# Mutating a nanobody against an immunity protein 30 domain

The starting design is a 115-residue nanobody modelled against an immunity protein 30 domain-containing protein from Bacillota.

Target sequence: MIKKLEEKLLQGKYTDAEKICKKMSRKDLGNMIMNIAYETESISVYSFIQYMIYKTEQLEWMELAIDVMINPLCFLEGAYSIALFHSREVLRIEKNVENLERILFFYHIPEKLVSIEEAKEIAKEILKMDPTNKVVFELNL

Starting nanobody: QLQLVESGGGLVQAGGSMRLSCAASRNIADDSVGWHRQAPGKQRELVAKIALGKAAYADSVKGRFTISRDNTKNTVYLQMNSLKVEDTAVYYCAAADYRTWIYYWGQGTQVTVSS

Structure prediction before any mutation:
């Protein structure tokens, strides 16, 4: 099954790939796509995830895009910028403490894709929801 | 809160090998853990990452470096083989907490590769 999905992804046969994915639990699907990304390091894996985001607008596909770009594809130029883009997309749809904290990861990394000014604004939003939030305290925001 | 302590650095001849260790203050089995390095006058760069039992490497170290994890010791390793003078840097262990996404850094360990 993993080899069958991998072949479809590398061939750009995304409708066939989608049919395979529909037969799987979300946990098994996420793990299989991550494994394919690690084995192939192929941008086609991200391209398929983006195809599914456009087709379904499902938050779980956006979160998988974040995970793929932060971990298996993290050495591709622009990977963390793509992950930040999808992190903002997730936050726009579902505003909560966890999704706000995810933005702060991009303040904390060496690339510093989120400025201290934005990080302070995010921290204000977090403290409204969770006044004793550990992330805000540990980052001194 | 997560503390990371690197060890194992030092002086090594080109072509040699060295193993770095990163000891964590708690279980890090679910975290994304990476090794970064910073050469004099250069930006800190990711060289290897391990997450979900899988590893990824920068092109400059592929085939020479291996990242691994021993969850019973809360320790991540970087095995460095076929070392080059260009590998000279301070090596930092870093981890992203899987629940909070807080990114923690160690203090670094110096690796010097002499010709």
């Amino acid at each position: 099954m993993i080899k069958k999905l991998e072949e479809k992804l590398l061939q750009g046969k995304y409708t066939d790939a989608e049919k395979i994915c529909k037969k799987m639990s979300r946990k098994d699907l996420g793990n299989m796509i991550m494994n394919i990304a690690y084995e192939t390091e192929s941008i086609s894996v991200y391209s398929f995830i983006q195809y599914m985001i456009y087709k379904t607008e499902q938050l779980e596909w956006m979160e998988l895009a974040i995970d793929v770009m932060i971990n298996p594809l993290c050495f591709l130029e622009g990977a963390y910028s793509i992950a930040l883009f999808h992190s903002r997309e997730v936050l726009r749809i579902e505003k909560n403490v966890e999704n706000l904290e995810r933005i702060l990861f991009f303040y904390h990394i060496p690339e510093k894709l989120v400025s201290i000014e934005e990080a302070k604004e995010i921290a204000k939003e977090i403290l409204k929801m969770d006044p004793t939030n550990k992330v805000v305290f540990e980052l001194n925001l | 809160q997560l503390q990371l302590v690197e060890s194992g650095g030092g002086l090594v001849q080109a072509g040699g090998s060295m193993r770095l260790s990163c000891a964590a203050s708690r279980n890090i089995a679910d975290d994304s853990v990476g090794w970064h390095r910073q050469a004099p006058g250069k930006q800190r760069e990711l060289v290897a990452k391990i997450a979900l039992g899988k590893a990824a490497y920068a092109d400059s170290v592929k085939g020479r470096f291996t990242i691994s994890r021993d969850n019973t010791k809360n320790t991540v390793y970087l095995q460095m083989n076929s070392l080059k003078v260009e590998d000279t840097a301070v090596y930092y262990c870093a981890a992203a907490d899987y629940r909070t996404w807080i990114y923690y850094w160690g203090q670094g360990t110096q690796v010097t590769v002499s010709s």

Every structure and binding outcome described here is computed rather than measured. Numbering is sequential along each chain and follows no antibody scheme.

The nanobody lies across target helices and loops. In its CDR3, Trp101 rests against target Ile70, Arg102 and Phe105, while Tyr103 meets target Phe105 and His108. Ser32 in CDR1 and Lys49 in CDR2 supply hydrogen bonds, and the binder's Leu46, Ala56 and Ala58 gather around target Phe75. Each design is made from and compared with the baseline, the best design so far.

## p.Tyr104Gln

What happens when glutamine replaces Tyr104 in the binder's CDR3?

Prediction: The mutation is predicted to be harmless but no help, so the baseline stays. Tyrosine hydrogen-bonds to target Glu138, which glutamine only grazes. Elsewhere, binder Tyr98 gains a hydrogen bond to target Asn71 and binder Trp101 reaches target Glu101, while binder Thr100 leaves target Val135. These changes may cancel out.

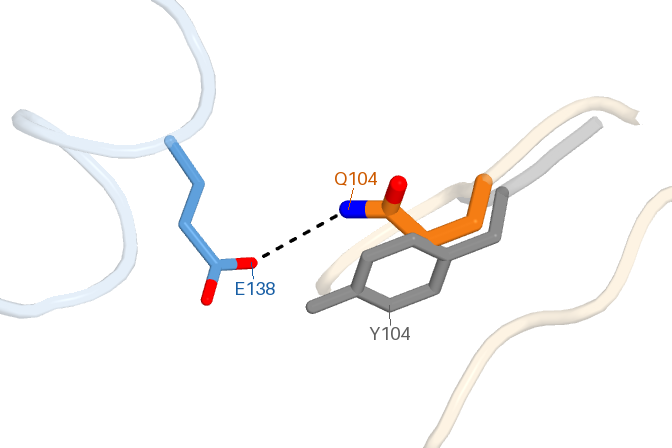
The p.Tyr104Gln site beside target Glu138, with the old side chain gray, the new one orange and the target blue. The close-ups each come from a single predicted structure, whose polar contacts are dashed; the description keeps to bonds found in a majority of the models.

## p.Tyr103Trp

How does the design fare with tryptophan in place of CDR3's Tyr103?

Prediction: It is a poorer predicted binder and is set aside. Tyrosine lies against target Phe105 and His108, and its backbone hydrogen-bonds to His108. The tryptophan design has no reliable modelled placement, so crowding by the larger ring is only a possible explanation.

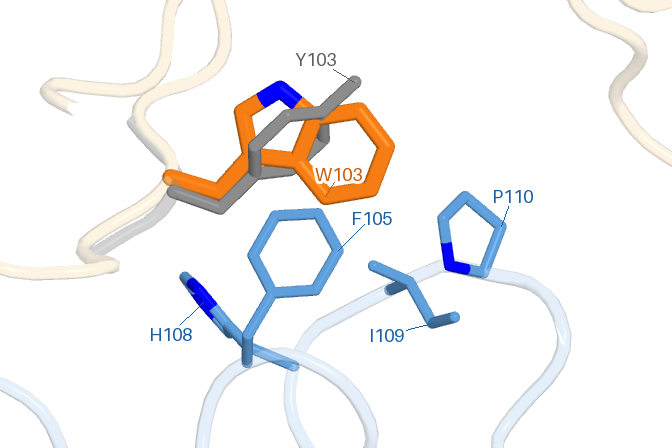
The p.Tyr103Trp site with target Phe105, His108, Ile109 and Pro110.

## p.Ser32Lys

What follows from exchanging Ser32 in CDR1 for lysine?

Prediction: Predicted affinity decreases sharply, and serine stays. Its short side chain hydrogen-bonds to target Asn71, whereas the lysine design cannot be placed with confidence. A long, charged side chain may not fit where a small hydroxyl does.

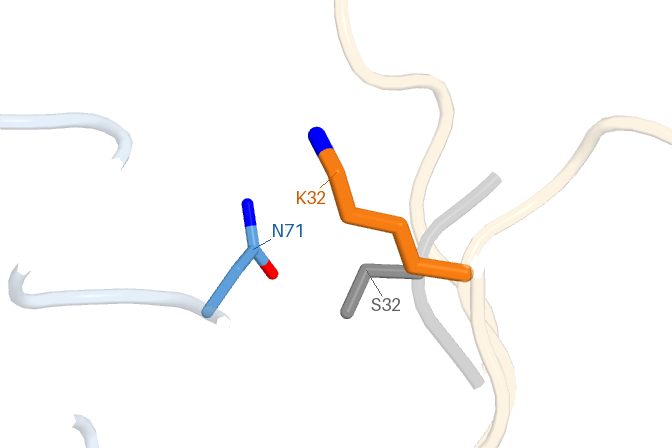
The p.Ser32Lys site with target Asn71.

## p.Ala51Leu

Ala51 in CDR2 grows into leucine. What is the effect?

Prediction: The modelled interaction gets stronger, and p.Ala51Leu enters the baseline. Alanine makes a backbone hydrogen bond to target Tyr38; leucine instead sits against target Asn71. Its larger side chain probably fills space that alanine leaves open. Even a polar residue such as asparagine offers a surface for packing.

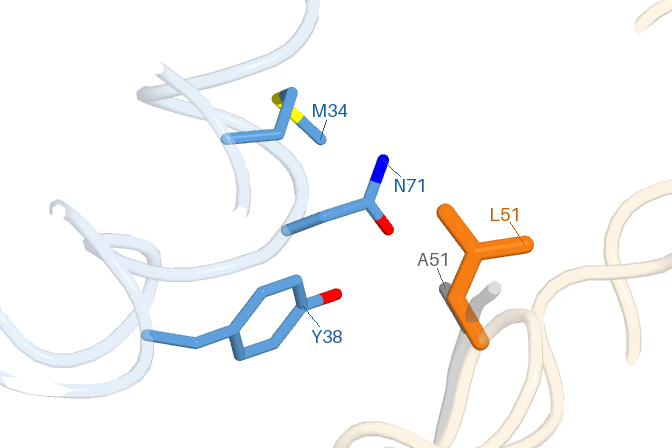
The p.Ala51Leu site with target Met34, Tyr38 and Asn71.

## p.Tyr103Leu

How does leucine compare with tyrosine at position 103 of CDR3?

Prediction: Leucine comes out ahead and is carried forward with Leu51. In the baseline, tyrosine touches target Phe105, His108 and Ile109. Leucine keeps the contacts with His108 and Ile109, along with the backbone hydrogen bond to His108. Taken with the tryptophan result, this suggests that a compact aliphatic side chain fits better than a ring.

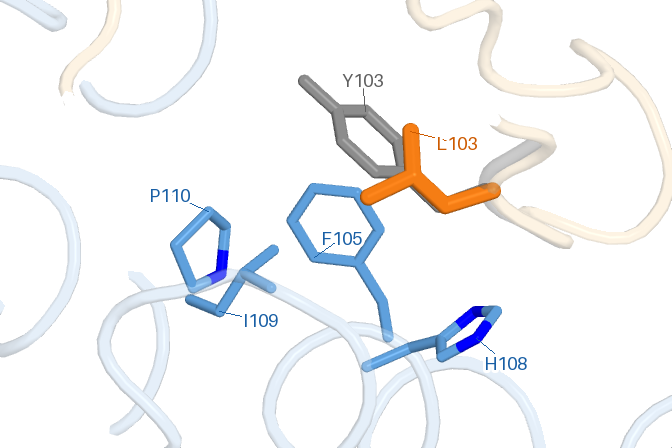
The p.Tyr103Leu site with target Phe105, His108, Ile109 and Pro110.

## p.Ala56Trp

What if Ala56 in CDR2 becomes tryptophan?

Prediction: The design falls far behind the baseline and is dropped. Alanine's methyl group rests against target Phe75, and with tryptophan no dependable arrangement of the complex emerges. Aromatic rings can stack favorably, but there is probably too little room here for a large side chain.

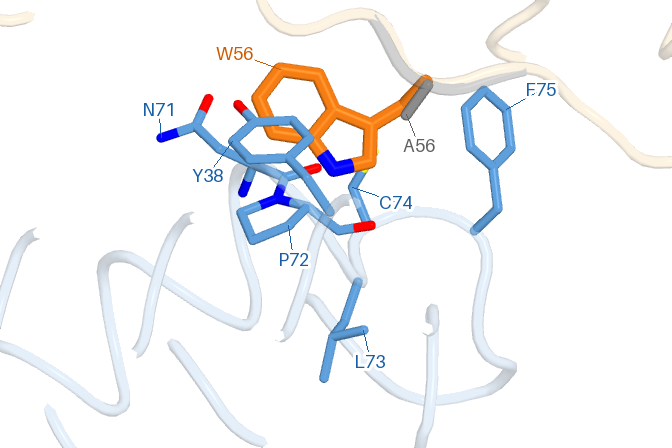
The p.Ala56Trp variant laid onto the baseline's pose, with target residues including Tyr38, Cys74 and Phe75.

## p.Tyr98Phe

Phenylalanine replaces Tyr98 in CDR3, removing a hydroxyl. What results?

Prediction: Predicted affinity is essentially unchanged, and the baseline keeps tyrosine. Neither residue holds a lasting contact with the target in this background, so the hydroxyl appears to have little to contribute.

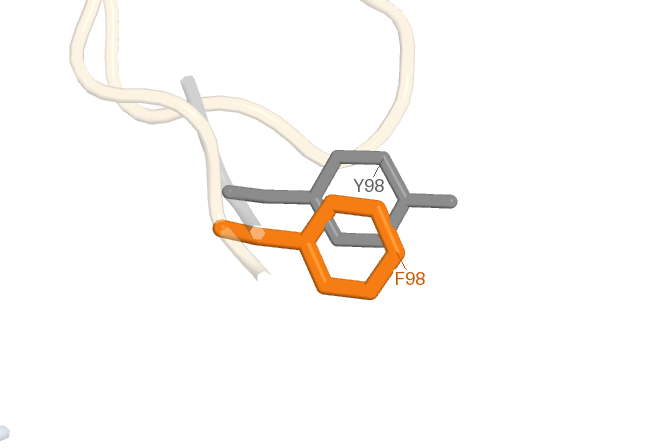
The p.Tyr98Phe site, with no target residue close enough to draw.

## p.Trp101Gly

What does glycine do in place of CDR3's Trp101?

Prediction: The modelled interaction gets much weaker, so tryptophan is retained. Its broad ring system contacts target Ile66, Ile70, Arg102 and Phe105, a largely hydrophobic patch. Glycine has no side chain to cover that surface, and the design's position on the target becomes uncertain. Lost packing is the likely cause, perhaps compounded by a more flexible loop.

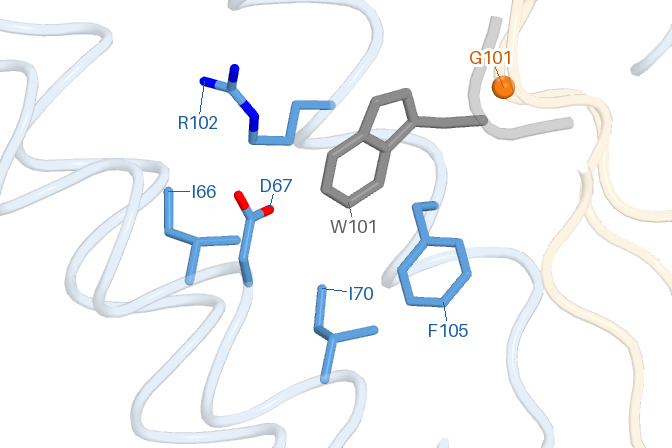
The p.Trp101Gly variant laid onto the baseline's pose, with target Ile66, Asp67, Ile70, Arg102 and Phe105.

## p.Ala56Lys

How does lysine fare as a replacement for Ala56 in CDR2?

Prediction: The mutation is predicted to be very harmful and is not kept. Alanine sits against target Phe75, while the lysine design finds no convincing placement. Lysine and tryptophan differ chemically but are both much larger than alanine, which points to a size limit.

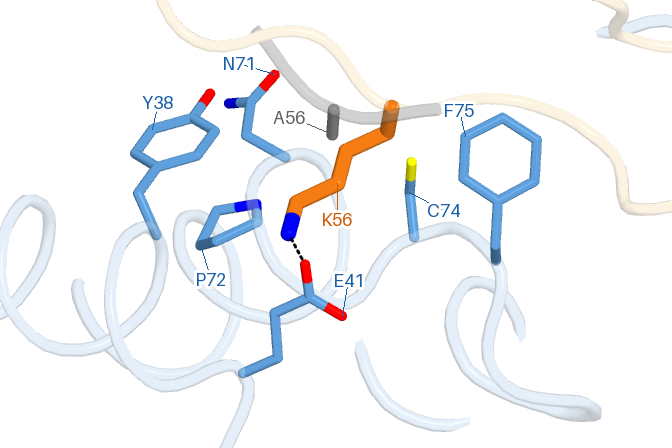
The p.Ala56Lys site with target residues including Tyr38, Glu41 and Phe75.

## p.Ala96Leu

What comes of changing Ala96 in CDR3 to leucine?

Prediction: Predicted affinity increases, and Leu96 joins Leu51 and Leu103 in the baseline. Alanine scarcely reaches target Phe105, whereas leucine settles against it, plausibly burying more hydrophobic surface. Other changes may help too: binder Lys49 now touches target Asn71, and binder Tyr98 and Tyr104 gain hydrogen bonds to target Asn71 and Glu138, respectively.

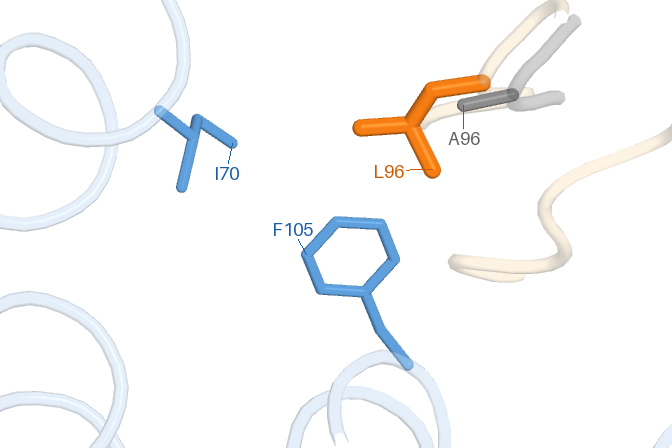
The p.Ala96Leu site with target Ile70 and Phe105.

## p.Ala29Glu

Glutamate replaces Ala29, adding a negative charge to CDR1. How does the design respond?

Prediction: It comes out about level with the baseline, which stays as it is. Neither alanine nor glutamate engages the target consistently, so the charge probably remains in solvent.

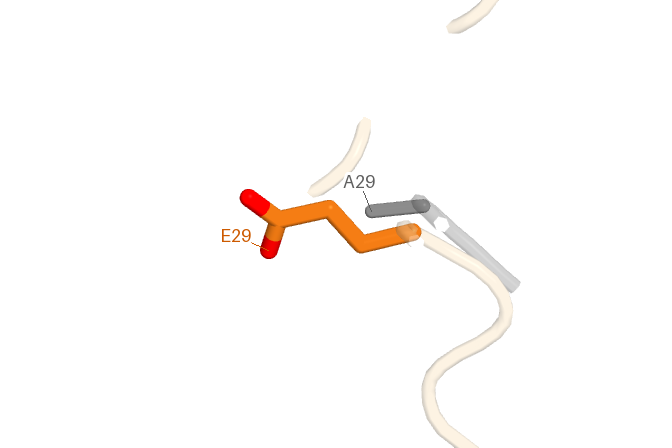
The p.Ala29Glu site, with no target residue near enough to show.

## p.Lys49Phe

What happens when CDR2's Lys49 gives way to phenylalanine?

Prediction: The design is a far poorer predicted binder, and lysine stays. Lysine hydrogen-bonds to the target's Ile70 backbone and Tyr80 while lying along target Asn71 and Cys74. Phenylalanine touches target Tyr38, Asn71, Cys74 and Phe75, but its ring cannot make those bonds.

Binder Ser32 also loses its hydrogen bond to target Asn71, and binder Leu103 and Tyr104 lose packing against target Phe105 and Glu138, respectively. The new contacts apparently cannot replace a well-placed polar group.

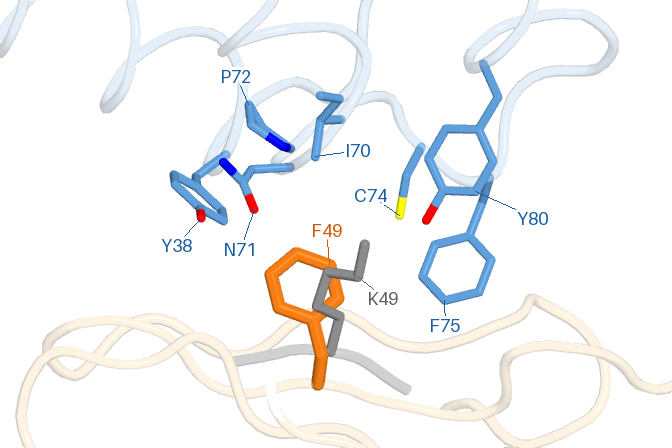
The p.Lys49Phe site with target residues including Ile70, Asn71, Cys74 and Tyr80.

## p.Tyr98Phe with Leu96 present

How does phenylalanine at CDR3 position 98 fare in the current baseline?

Prediction: The mutation is again predicted to be neutral and is not adopted. This time tyrosine has a hydrogen bond to target Asn71 to lose, and phenylalanine makes no persistent contact. That bond seems to add little, perhaps because water can satisfy the same groups.

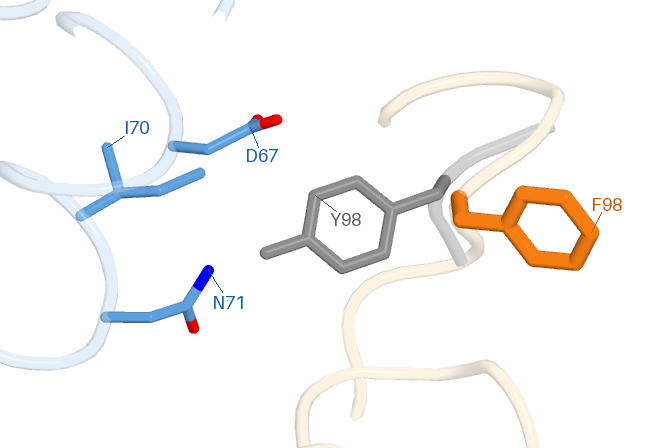
The p.Tyr98Phe site with target Asp67, Ile70 and Asn71.

## p.Lys54Ile

What is the effect of isoleucine in place of Lys54 in CDR2?

Prediction: Predicted affinity decreases greatly, so the baseline keeps lysine. Both side chains lean on target Tyr38, but only lysine forms a salt bridge with target Glu39. Binder Tyr104 also loses its packing against target Glu138. The missing charge pair is the likeliest explanation, since isoleucine can imitate only the hydrocarbon part of lysine.

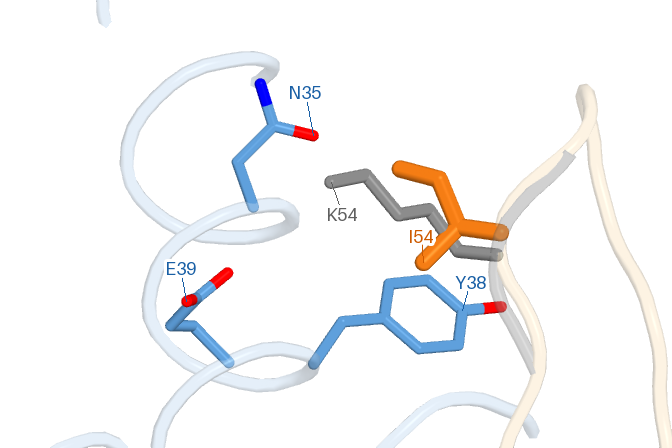
The p.Lys54Ile site with target Asn35, Tyr38 and Glu39.

## p.Leu103Phe

How does phenylalanine compare with the leucine now at CDR3 position 103?

Prediction: Phenylalanine comes out behind, and leucine remains. Both touch target Phe105 and Ile109 and make the backbone hydrogen bond to target His108, which the ring also presses against. However, binder Arg44 loses contact with target Pro110, and binder Lys49 and Tyr98 lose theirs with target Asn71. The ring may shift the nanobody at the expense of other contacts, consistent with the tyrosine and tryptophan results.

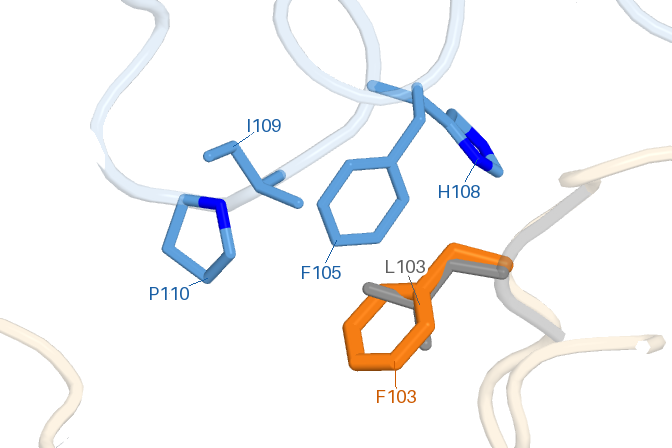
The p.Leu103Phe site with target Phe105, His108, Ile109 and Pro110.

## p.Ala51Leu + p.Ala96Leu + p.Tyr103Leu

The best design carries these three mutations. It is a far better predicted binder than the start, and its interface is modelled with confidence.

Final nanobody: QLQLVESGGGLVQAGGSMRLSCAASRNIADDSVGWHRQAPGKQRELVAKILLGKAAYADSVKGRFTISRDNTKNTVYLQMNSLKVEDTAVYYCAALDYRTWILYWGQGTQVTVSS

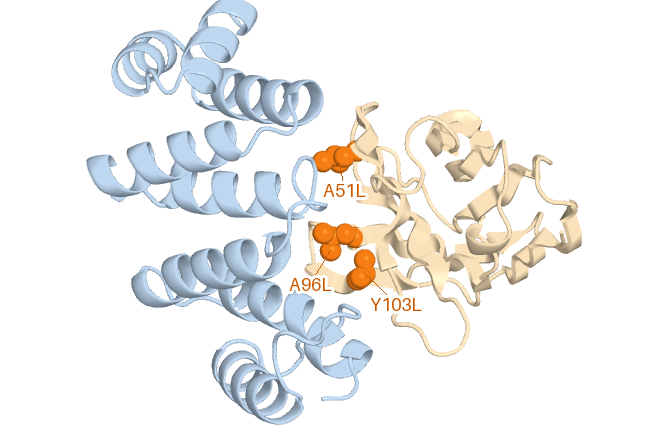
The whole final complex, with the target pale blue, the binder pale orange and the side chains of p.Ala51Leu + p.Ala96Leu + p.Tyr103Leu as orange spheres.

## What this target wants from a binder

The predictions favor a hydrophobic CDR3 around target Phe105, with a broad tryptophan at binder position 101 and leucines at 96 and 103. They also favor leucine over alanine at binder position 51, against target Asn71.

Elsewhere the predicted preference is for specific polar partners: binder Ser32 for target Asn71, binder Lys49 for the target's Ile70 backbone and Tyr80, and binder Lys54 for target Glu39. Binder position 56, beside target Phe75, fares best as a small alanine. Binder positions 29, 98 and 104 tolerate the mutations tried, without gain.

In the binder, the predictions argue against large side chains at 32 or 56, aromatic rings at 103, removing the Trp101 side chain, and trading Lys49 or Lys54 for a hydrophobic residue.